Target, a bacterial antibiotic biosynthesis monooxygenase: MNTLSSPGEPFVVEYIRYRIPPERAEDFVAAYRAAAVPLRESAHCLGYELTRCVEEADRWILRIHWTSVADHLEKFRRSTHFRDFFSHIAPFVDQIDEMQHYDVALAG

Starting antibody Fv (its residues marked HC or LC and numbered sequentially along each chain): VH: QVQLQESGPGLVKPSETLSLTCTVSGFSNIPADWHWVRQAPGKGLEWLGVIDSLGSTYYNTPFTSRLTISVDTSKNQFSLKLSSVTAADTAVYYCARSTIYVIIHWGQGTLVTVSS VL: EIVLTQSPDFQSVTPKEKVTITCRASQSLGVFFHWYQQKPDQSPKLLIKHVNTLESGIPSRFSGSGSGTDFTLTINSLEAEDAATYYCQQSLGSPWTFGQGTKLEIK

Predicted structure:
């Protein structure tokens, strides 16, 4: 996964913000470890990163680089990769605080 | 908290176009899809169609020639138009919001009667 | 189109009894299967999402189970306010479809 923007390949960044009770943290990471497999297999996913907030340990961000919003919402989400991905994270969807796509305006 | 409210005429004449508007209020950071579902008196729920966050529409097969779902983002509204109605189109019409592949929010429903 | 068939269509039940409603799908659904409750003159209300996840605010006497094509809604110790019509629903494929409904009445 490239954590900095690379020139020459258009993409969008999806941020999925979670609040995970500390007692569920181990299960949450294990779920995303499994969900990462169909993400890596999808041609529409260019990379991902799951991070935990240092200041507030129950806050997490999943960051996904998609080739486009349309590729994410109309191709990936209609694929068997999505069905596999979602089956792993479904127990945690109530903990989502935000899920949106962002264009990169500036990168360094 | 997201809320949905249907509005439109409660009585429509046969052969005319049924037109409803759903007004959306409240805030969510989670993108949603916008559905219409109806229920004829004494009958079950019938999914009519959806418009997604990219503006693409998907209609239930019997309605593909008669149904139009559209969005007015400036008014936080989405709409249903069903042309050439008959008495069989008499129903309570619900607007609904889905996220994560499930409908979570429903409007209160509005009865539309098709009668001379 | 994915067809959902509920059983039974109607059941008259005594308070505090266990109630089971089944839904059979014409094809495997994975987690894209949900239950709704509709009380008289009200909008449908989500009870259980993704097979077995209880929606916030729903009493713990409700539970969902199943996999593949066979799914079950269970009400442990029925309460009088549970008199309603229950619908299963799939979101795997377009069009989204509902079961025909199961009406529960209190004896």
């Amino acid at each position: 996964m490239n954590t900095l923007s690379s020139p020459g390949e258009p993409f969008v960044v999806e941020y999925i913000r979670y609040r995970i009770p500390p007692e569920r943290a181990e299960d949450f990471v294990a779920a995303y470890r499994a969900a990462a497999v169909p993400l890596r297999e999808s041609a529409h996913c260019l990379g991902y990163e799951l991070t935990r907030c240092v200041e507030e340990a129950d806050r997490w961000i999943l960051r996904i680089h998609w080739t486009s919003v349309a590729d994410h919402l109309e191709k990936f989400r209609r694929s068997t990769h999505f069905r596999d991905f979602f089956s792993h994270i479904a127990p945690f969807v109530d903990q989502i605080d935000e899920m949106q796509h962002y264009d990169v305006a500036l990168a360094g | 908290q997201v809320q949905l409210q249907e509005s439109g005429p409660g009585l429509v004449k046969p052969s005319e176009t049924l037109s409803l508007t759903c007004t959306v209020s409240g805030f969510s950071n989670i993108p949603a899809d916008w559905h219409w579902v109806r229920q004829a008196p004494g009958k079950g729920l019938e999914w009519l169609g959806v418009i997604d966050s990219l503006g693409s529409t998907y209609y239930n097969t019997p309605f593909t020639s008669r149904l139009t779902i559209s969005v007015d983002t400036s008014k936080n509204q989405f709409s249903l138009k069903l042309s050439s109605v008959t008495a069989a189109d008499t129903a309570v019409y619900y607007c609904a919001r889905s996220t994560i592949y499930v409908i979570i929010h429903w409007g209160q429903g509005t009865l539309v009667t098709v009668s001379s | 189109e994915i067809v959902l068939t509920q059983s039974p269509d109607f059941q008259s039940v005594t308070p505090k009894e266990k109630v089971t409603i089944t839904c059979r799908a014409s094809q495997s659904l994975g987690v894209f299967f949900h239950w709704y409750q509709q009380k008289p003159d009200q909008s449908p209300k989500l009870l259980i999402k993704h097979v077995n996840t209880l929606e916030s605010g729903i009493p713990s006497r409700f539970s969902g189970s199943g996999s593949g094509t066979d799914f079950t809604l269970t009400i442990n110790s029925l309460e009088a306010e549970d008199a309603a019509t229950y619908y299963c629903q799939q979101s795997l494929g377009s069009p989204w479809t509902f079961g025909q409904g199961t009406k529960l009445e209190i004896k």

Nothing was measured; all structures and binding effects here were computed predictions.

## Round 1

HC N29Q + HC I30Y + HC L54Y + HC Y58E went into the starting design, the first parent. HC N29 had touched target D97, E98 and M99, and HC I30 target I96. HC L54 had rested on target A70, L73 and E74, and HC Y58 had hydrogen-bonded to target R78.

The set was predicted to hurt binding badly and was dropped. No reliable bound structure emerged to show which mutation was responsible.

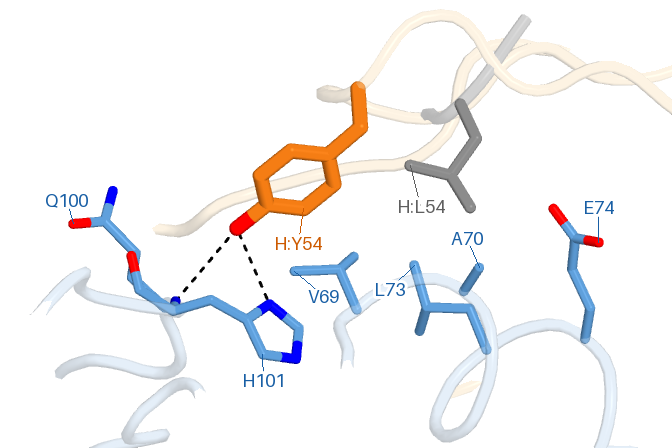
HC L54Y (old side chain gray, new orange) beside target V69, A70, L73 and E74 (blue). Dashes in these pictures mark polar contacts in a single prediction; the text goes by what most predictions agree on, which may be fewer bonds.

## Round 2

The mutations were HC L54T + HC Y101F + LC E55T + LC L92K. HC L54 had covered the target's L73 patch, and HC Y101 had touched target F82 and hydrogen-bonded to R77's backbone. LC E55 had sat near target D94, and LC L92 against target R83.

Modelled binding was far weaker than in the parent, which stayed. The pose was uncertain, though lysine beside target R83 may have been repelled.

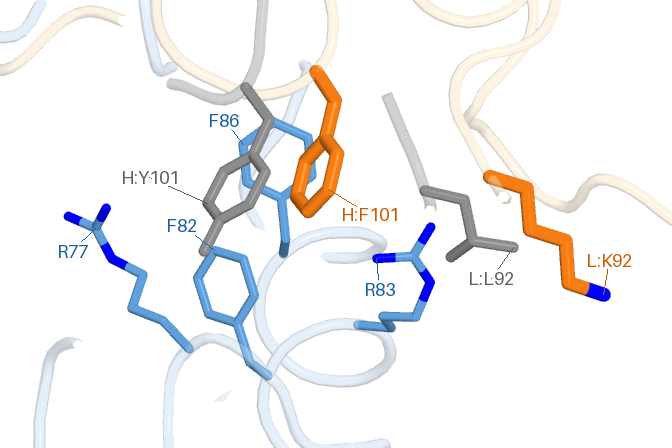
HC Y101F + LC L92K with target R77, F82, R83 and F86.

## Round 3

Next came HC N29R + HC Y101M. HC N29 had touched target E98 and hydrogen-bonded to the backbones of D97 and M99. HC Y101 had engaged target R77 and F82.

Predicted affinity rose, and this variant became the parent. HC R29 kept target E98 and the M99 backbone bond but released D97, while HC M101 touched only target F82. Arginine may have suited the acidic strand, although no salt bridge appeared and neither mutation was tested alone.

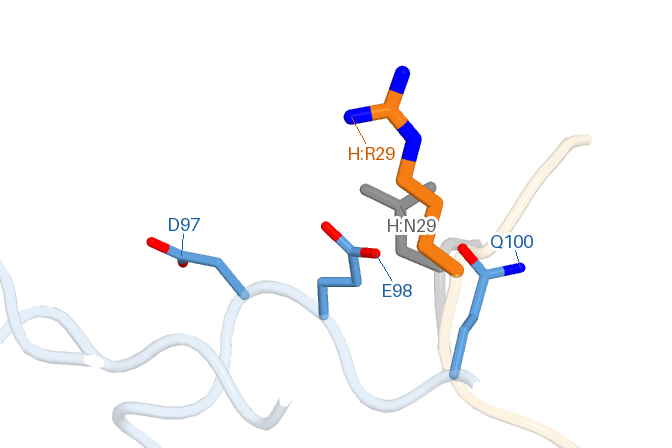
HC N29R with target D97, E98 and Q100.

## Round 4

This round combined HC P31A + HC S56R + HC I100F + LC K49G. In that order, the old residues had touched target M99, hydrogen-bonded to E74, leaned on F86 and V93, and formed a salt bridge with D94.

The combination hurt predicted binding and was discarded. HC A31 made a backbone hydrogen bond with target M99, HC R56 paired with target E74, and HC F100 added target I96 and M99. LC G49 lost target D94, which may have helped outweigh those gains.

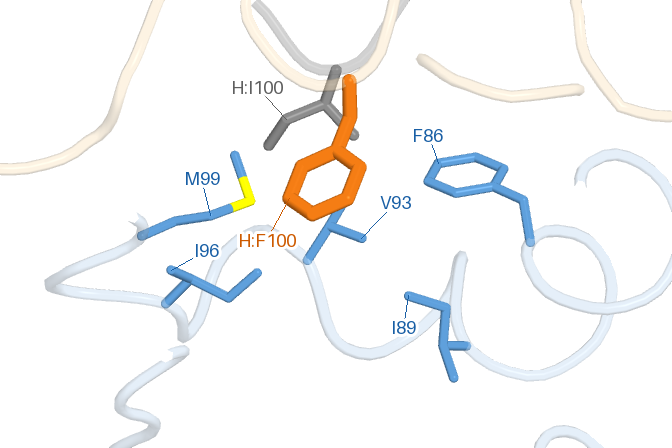
HC I100F with target F86, V93, I96 and M99.

## Round 5

HC Y58R + HC I100Y + LC F32Y + LC L92E followed. HC Y58 had held target R78, and HC I100 target F86 and V93. LC F32 had lain across target F82, R83 and F86, sharing R83 with LC L92.

Computed binding was much weaker, so the parent stood. HC Y100 reached target I96 and M99, and LC E92 formed a salt bridge with target R83. However, LC Y32 lost that arginine and HC R58 faced target R78, a likely source of repulsion.

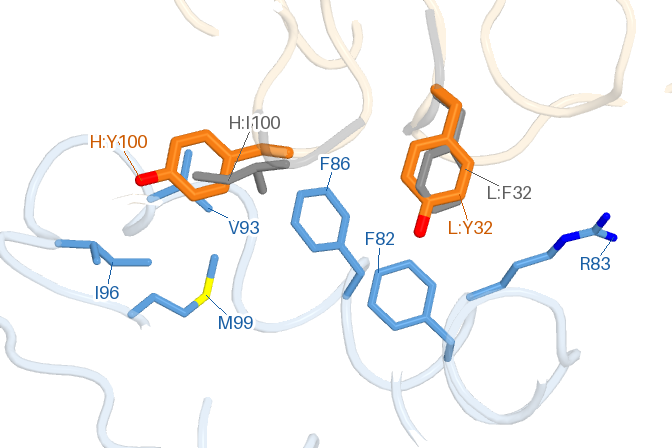
HC I100Y + LC F32Y with target F82, R83, F86, V93, I96 and M99.

## Round 6

HC R29G + LC K49S removed two positive charges. HC R29 had lain against target E98 and bonded to M99's backbone, and LC K49 had paired with target D94.

Predicted affinity fell steeply, and the parent was kept. The model could not place the variant reliably. Losing charge opposite an acidic surface, or loosening the loop with glycine, could have contributed.

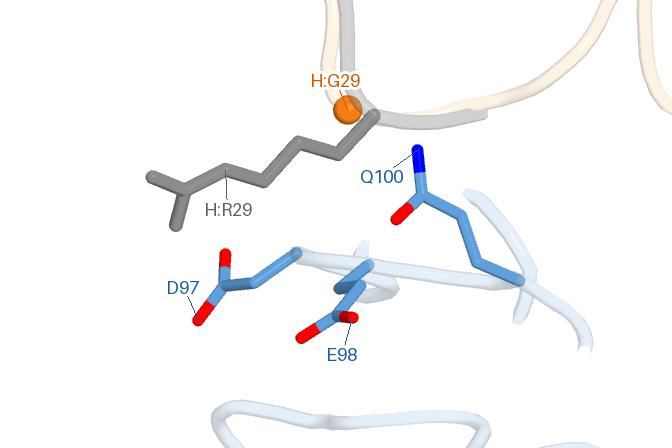
HC R29G with target D97, E98 and Q100.

## Round 7

The set was HC R29E + HC D52S + LC T53V + LC L92M. The old residues had, respectively, contacted target E98 and M99, sat near the like-charged E74, grazed D94 and rested on R83.

These mutations were expected to hurt binding severely and were not kept. No dependable pose resulted, so repulsion between HC E29 and target E98 remained only a possibility.

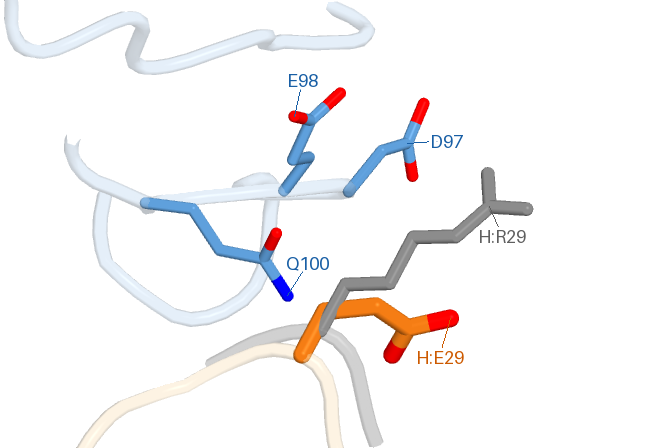
HC R29E with target D97, E98 and Q100.

## Round 8

HC I100P + HC M101Y altered adjacent CDR-H3 residues. HC I100 had touched target F86 and V93, and HC M101 target F82.

Modelled binding was weaker than in the parent, which remained. HC P100 met target R77 instead, and HC Y101 touched target F82 and F86 without regaining its original hydrogen bond. Proline probably drew the loop off the hydrophobic surface around target V93.

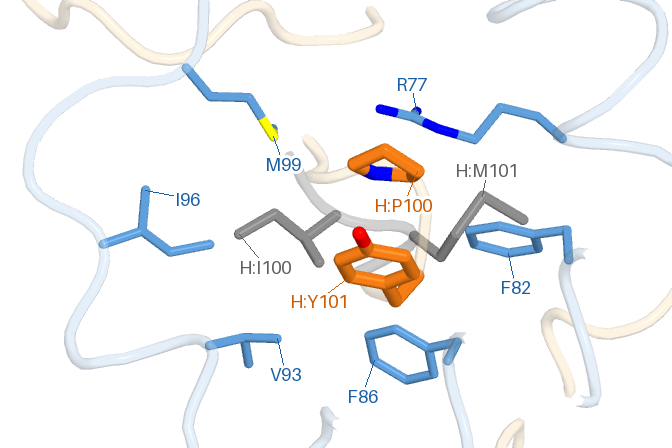
HC I100P + HC M101Y with target R77, F82, F86 and V93.

## Round 9

This variant carried HC R29L + HC W34I + HC M101Y + LC V31K. HC R29 had contacted target E98 and M99, HC M101 target F82, and LC V31 target F86 and S87. HC W34 had no lasting target contact.

Computed affinity dropped sharply, leaving the parent in place. The pose was too uncertain to interpret, though removing a bulky tryptophan might have disturbed the antibody's own packing.

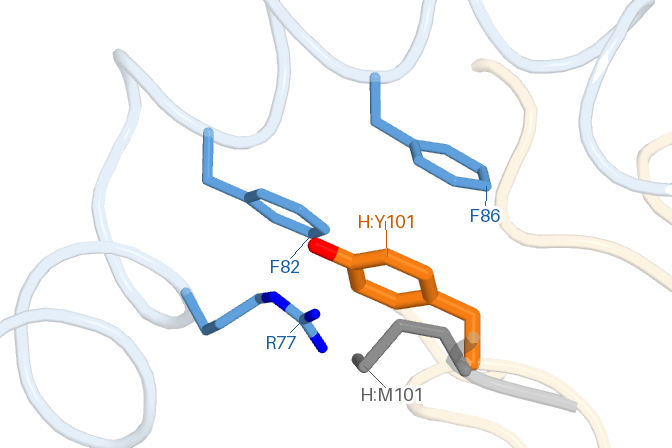
HC M101Y, overlaid on the parent's pose, with target R77, F82 and F86.

## Round 10

HC R29K + HC Y58F + HC I100V + LC F32S came next. HC R29 had met target E98 and M99, and HC Y58 had hydrogen-bonded to target R78. HC I100 had touched target F86 and V93, and LC F32 target F82, R83 and F86.

Together they greatly hurt predicted binding and were set aside. No trustworthy complex emerged. The charge at HC 29 survived, so lost hydrophobic bulk or the missing tyrosine hydroxyl may have mattered.

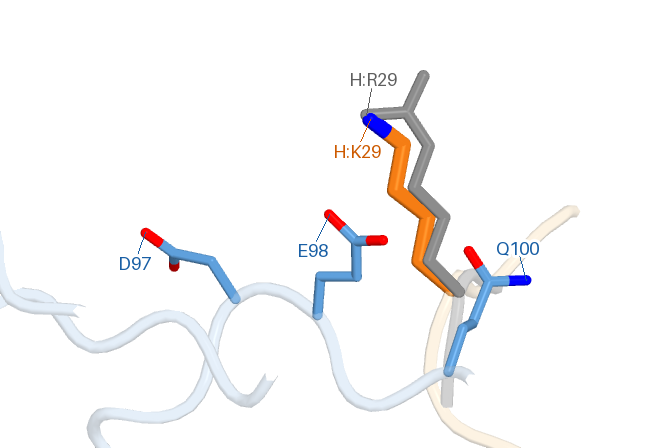
HC R29K with target D97, E98 and Q100.

## Round 11

The mutations were HC R29G + HC D52K + LC V31T + LC L92F. HC R29 had lain along target E98 and M99, and HC D52 near target E74. LC V31 had touched target F86 and S87, and LC L92 target R83.

Binding was modelled as far weaker, and the parent carried on. With no settled pose, contacts could not explain the loss.

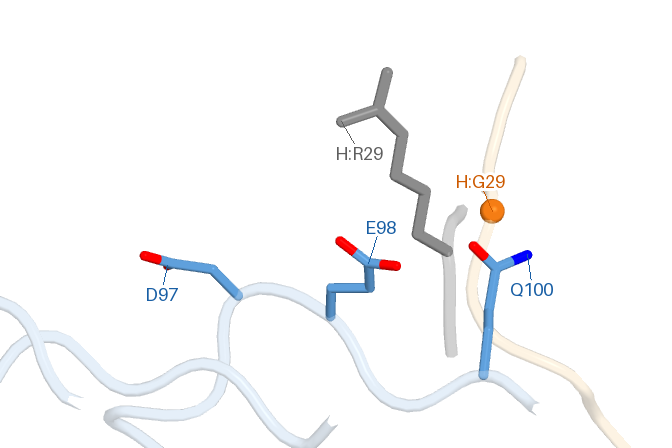
HC R29G, overlaid on the parent's pose, with target D97, E98 and Q100.

## Round 12

HC R29L + HC D52K replaced the arginine on target E98 and M99 and the aspartate near target E74.

Expected affinity fell far below that of the parent, which was retained. The binding mode was unresolved. Lysine might have seemed a match for target E74, but that helix also carried R77 and R78, which could have repelled it. Losing HC R29 was an equally plausible cause.

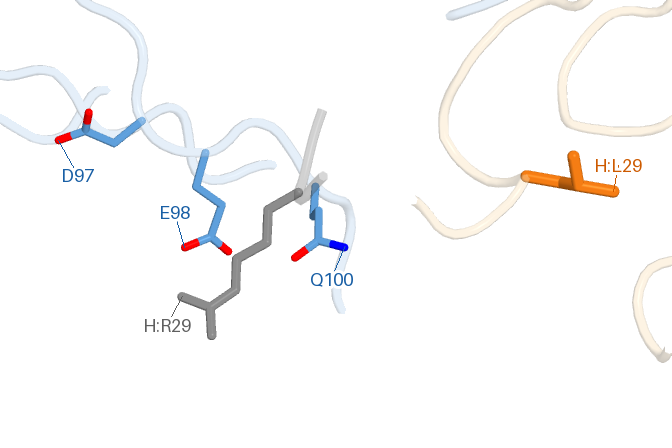
HC R29L, overlaid on the parent's pose, with target D97, E98 and Q100.

## Round 13

LC F32W + LC L92K changed only the light chain. Both old residues had pressed on target R83, and LC F32 also on target F82 and F86.

The pair was predicted to hurt binding heavily and was dropped. The antibody's placement was doubtful. Tryptophan may have crowded the helix, and lysine may have been repelled by target R83.

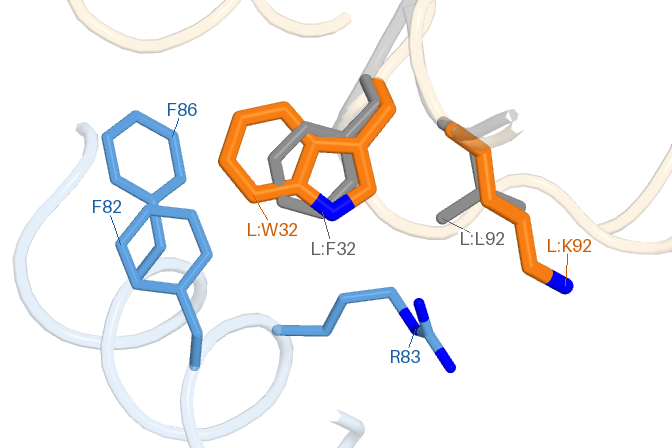
LC F32W + LC L92K with target F82, R83 and F86.

## Round 14

This round introduced HC S28G + HC L54I + LC T53K + LC P95L. HC L54 had covered target V69, A70, L73 and E74, and LC T53 had brushed target D94. HC S28 and LC P95 had made no consistent target contact.

Predicted binding was stronger, making this the new parent. HC I54 covered the same patch, LC K53 lay near the like-charged target R24, and HC G28 and LC L95 stayed out of steady contact. HC I100 lost target F86, but salt bridges appeared from HC R29 to target E98 and from HC D33 to target R77. The benefit may therefore have come indirectly, through loop shifts.

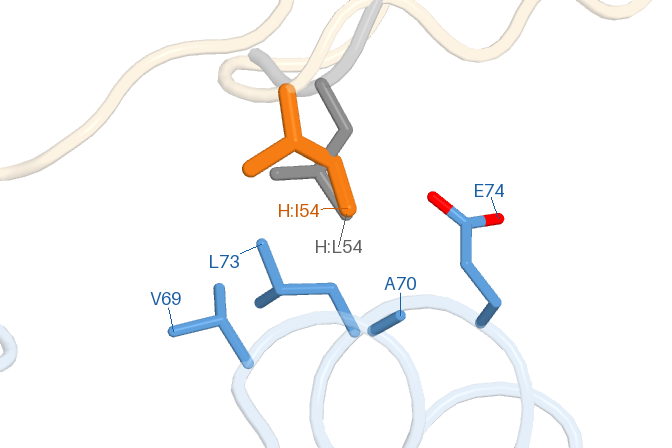
HC L54I with target V69, A70, L73 and E74.

## Round 15

HC S53T + HC I54L + HC I100F + HC M101E followed. In order, the old residues had grazed target L73, covered the patch around it, touched V93 and touched F82.

Computed affinity rose, and the variant became the parent. HC T53 and HC L54 kept their predecessors' contacts. HC F100 spread across target F86, V93, I96 and M99, while HC E101 kept target F82 and formed a salt bridge with R77. HC D52 also paired with target R78. Fuller packing and better charge matching probably contributed, though HC I100F had not been enough in round 4.

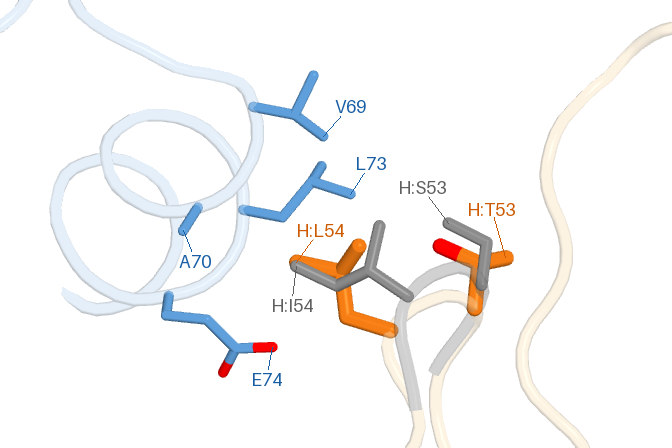
HC I54L + HC S53T with target V69, A70, L73 and E74.

## Round 16

The set was HC F100I + HC E101Y + LC V31K + LC K53T. HC F100 had covered the patch around target V93, HC E101 had engaged target R77 and F82, and LC V31 target F86 and S87. LC K53, still near target R24, had by now bonded to D94 and P91's backbone.

The changes badly hurt modelled binding, and the parent stayed. No clear pose emerged. Three mutations restored previously tolerated residues, casting some suspicion on LC V31K, a charge beside target F86, though the reversions probably cost contacts too.

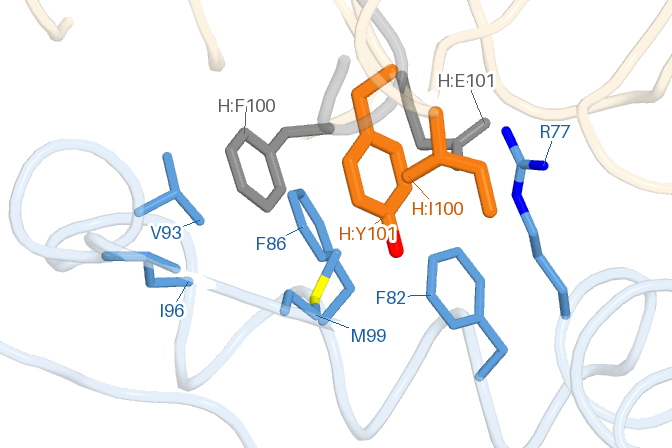
HC F100I + HC E101Y, overlaid on the parent's pose, with target R77, F82, F86 and V93.

## Round 17

This variant carried HC I30L + HC P31L + LC F32I + LC S94R. HC I30 had touched target I96, E98 and M99, and HC P31 target M99. LC F32 had spanned target F82, R83 and F86, and LC S94 had skimmed target R78.

Predicted binding was much weaker, so the parent was kept. HC L30 traded target M99 for D97, and HC L31 added target L73, H101 and an M99 backbone bond. LC I32 retained only target F86, and LC R94 pressed against target R78. That repulsion, thinner packing and the loss of salt bridges to target R77, R78 and E98 probably outweighed the additions.

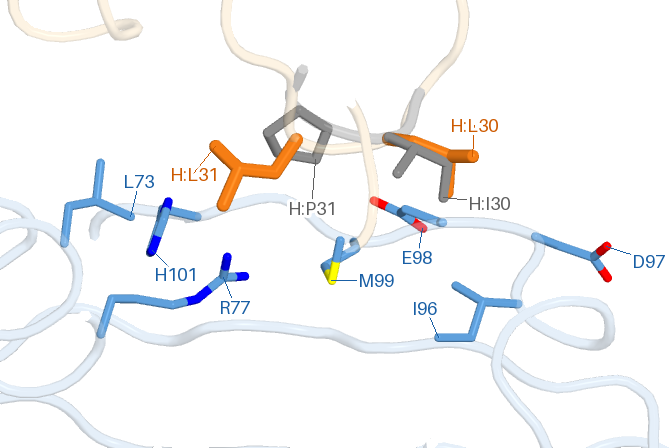
HC I30L + HC P31L with target L73, I96, D97, E98, M99 and H101.

## Final design

The round 15 variant was best overall, with far better predicted binding than the start. It carried HC S28G + HC N29R + HC S53T + HC I100F + HC Y101E + LC T53K + LC P95L.

Sequence: VH: QVQLQESGPGLVKPSETLSLTCTVSGFGRIPADWHWVRQAPGKGLEWLGVIDTLGSTYYNTPFTSRLTISVDTSKNQFSLKLSSVTAADTAVYYCARSTFEVIIHWGQGTLVTVSS VL: EIVLTQSPDFQSVTPKEKVTITCRASQSLGVFFHWYQQKPDQSPKLLIKHVNKLESGIPSRFSGSGSGTDFTLTINSLEAEDAATYYCQQSLGSLWTFGQGTKLEIK

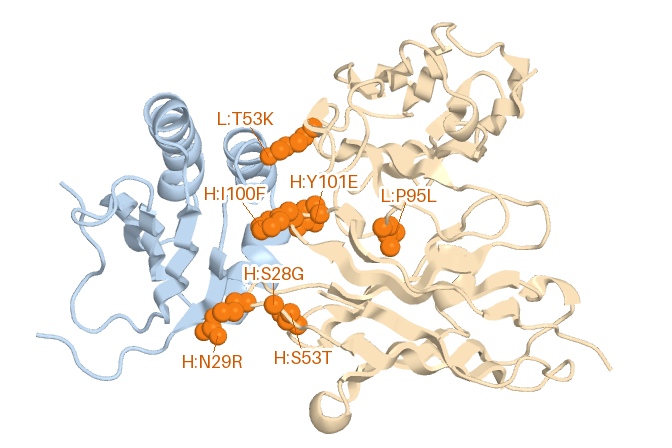
The final complex, target pale blue and binder pale orange, with side chains changed from the start as orange spheres.

## What the predictions favored

Mutations always came in groups, so these preferences were inferred. The predictions favored a hydrophobic center: phenylalanine at HC 100 against target F86, V93, I96 and M99, with LC V31, LC F32 and LC L92 along the helix bearing target R83 and F86. Leucine or isoleucine suited HC 54, over target L73.

Around that center they favored complementary charges. HC R29 faced target E98 while bonding to M99's backbone, and LC K49 and LC K53 faced target D94. HC D33, HC E101 and HC D52 met target R77 and R78, with HC Y58 resting on the latter.

Changes to avoid included positive charge near target R78 or R83, lysine at LC 31, proline at HC 100 and loss of LC K49. Every variant replacing HC R29, HC Y58, LC F32 or LC L92, even conservatively, was predicted to bind far more weakly.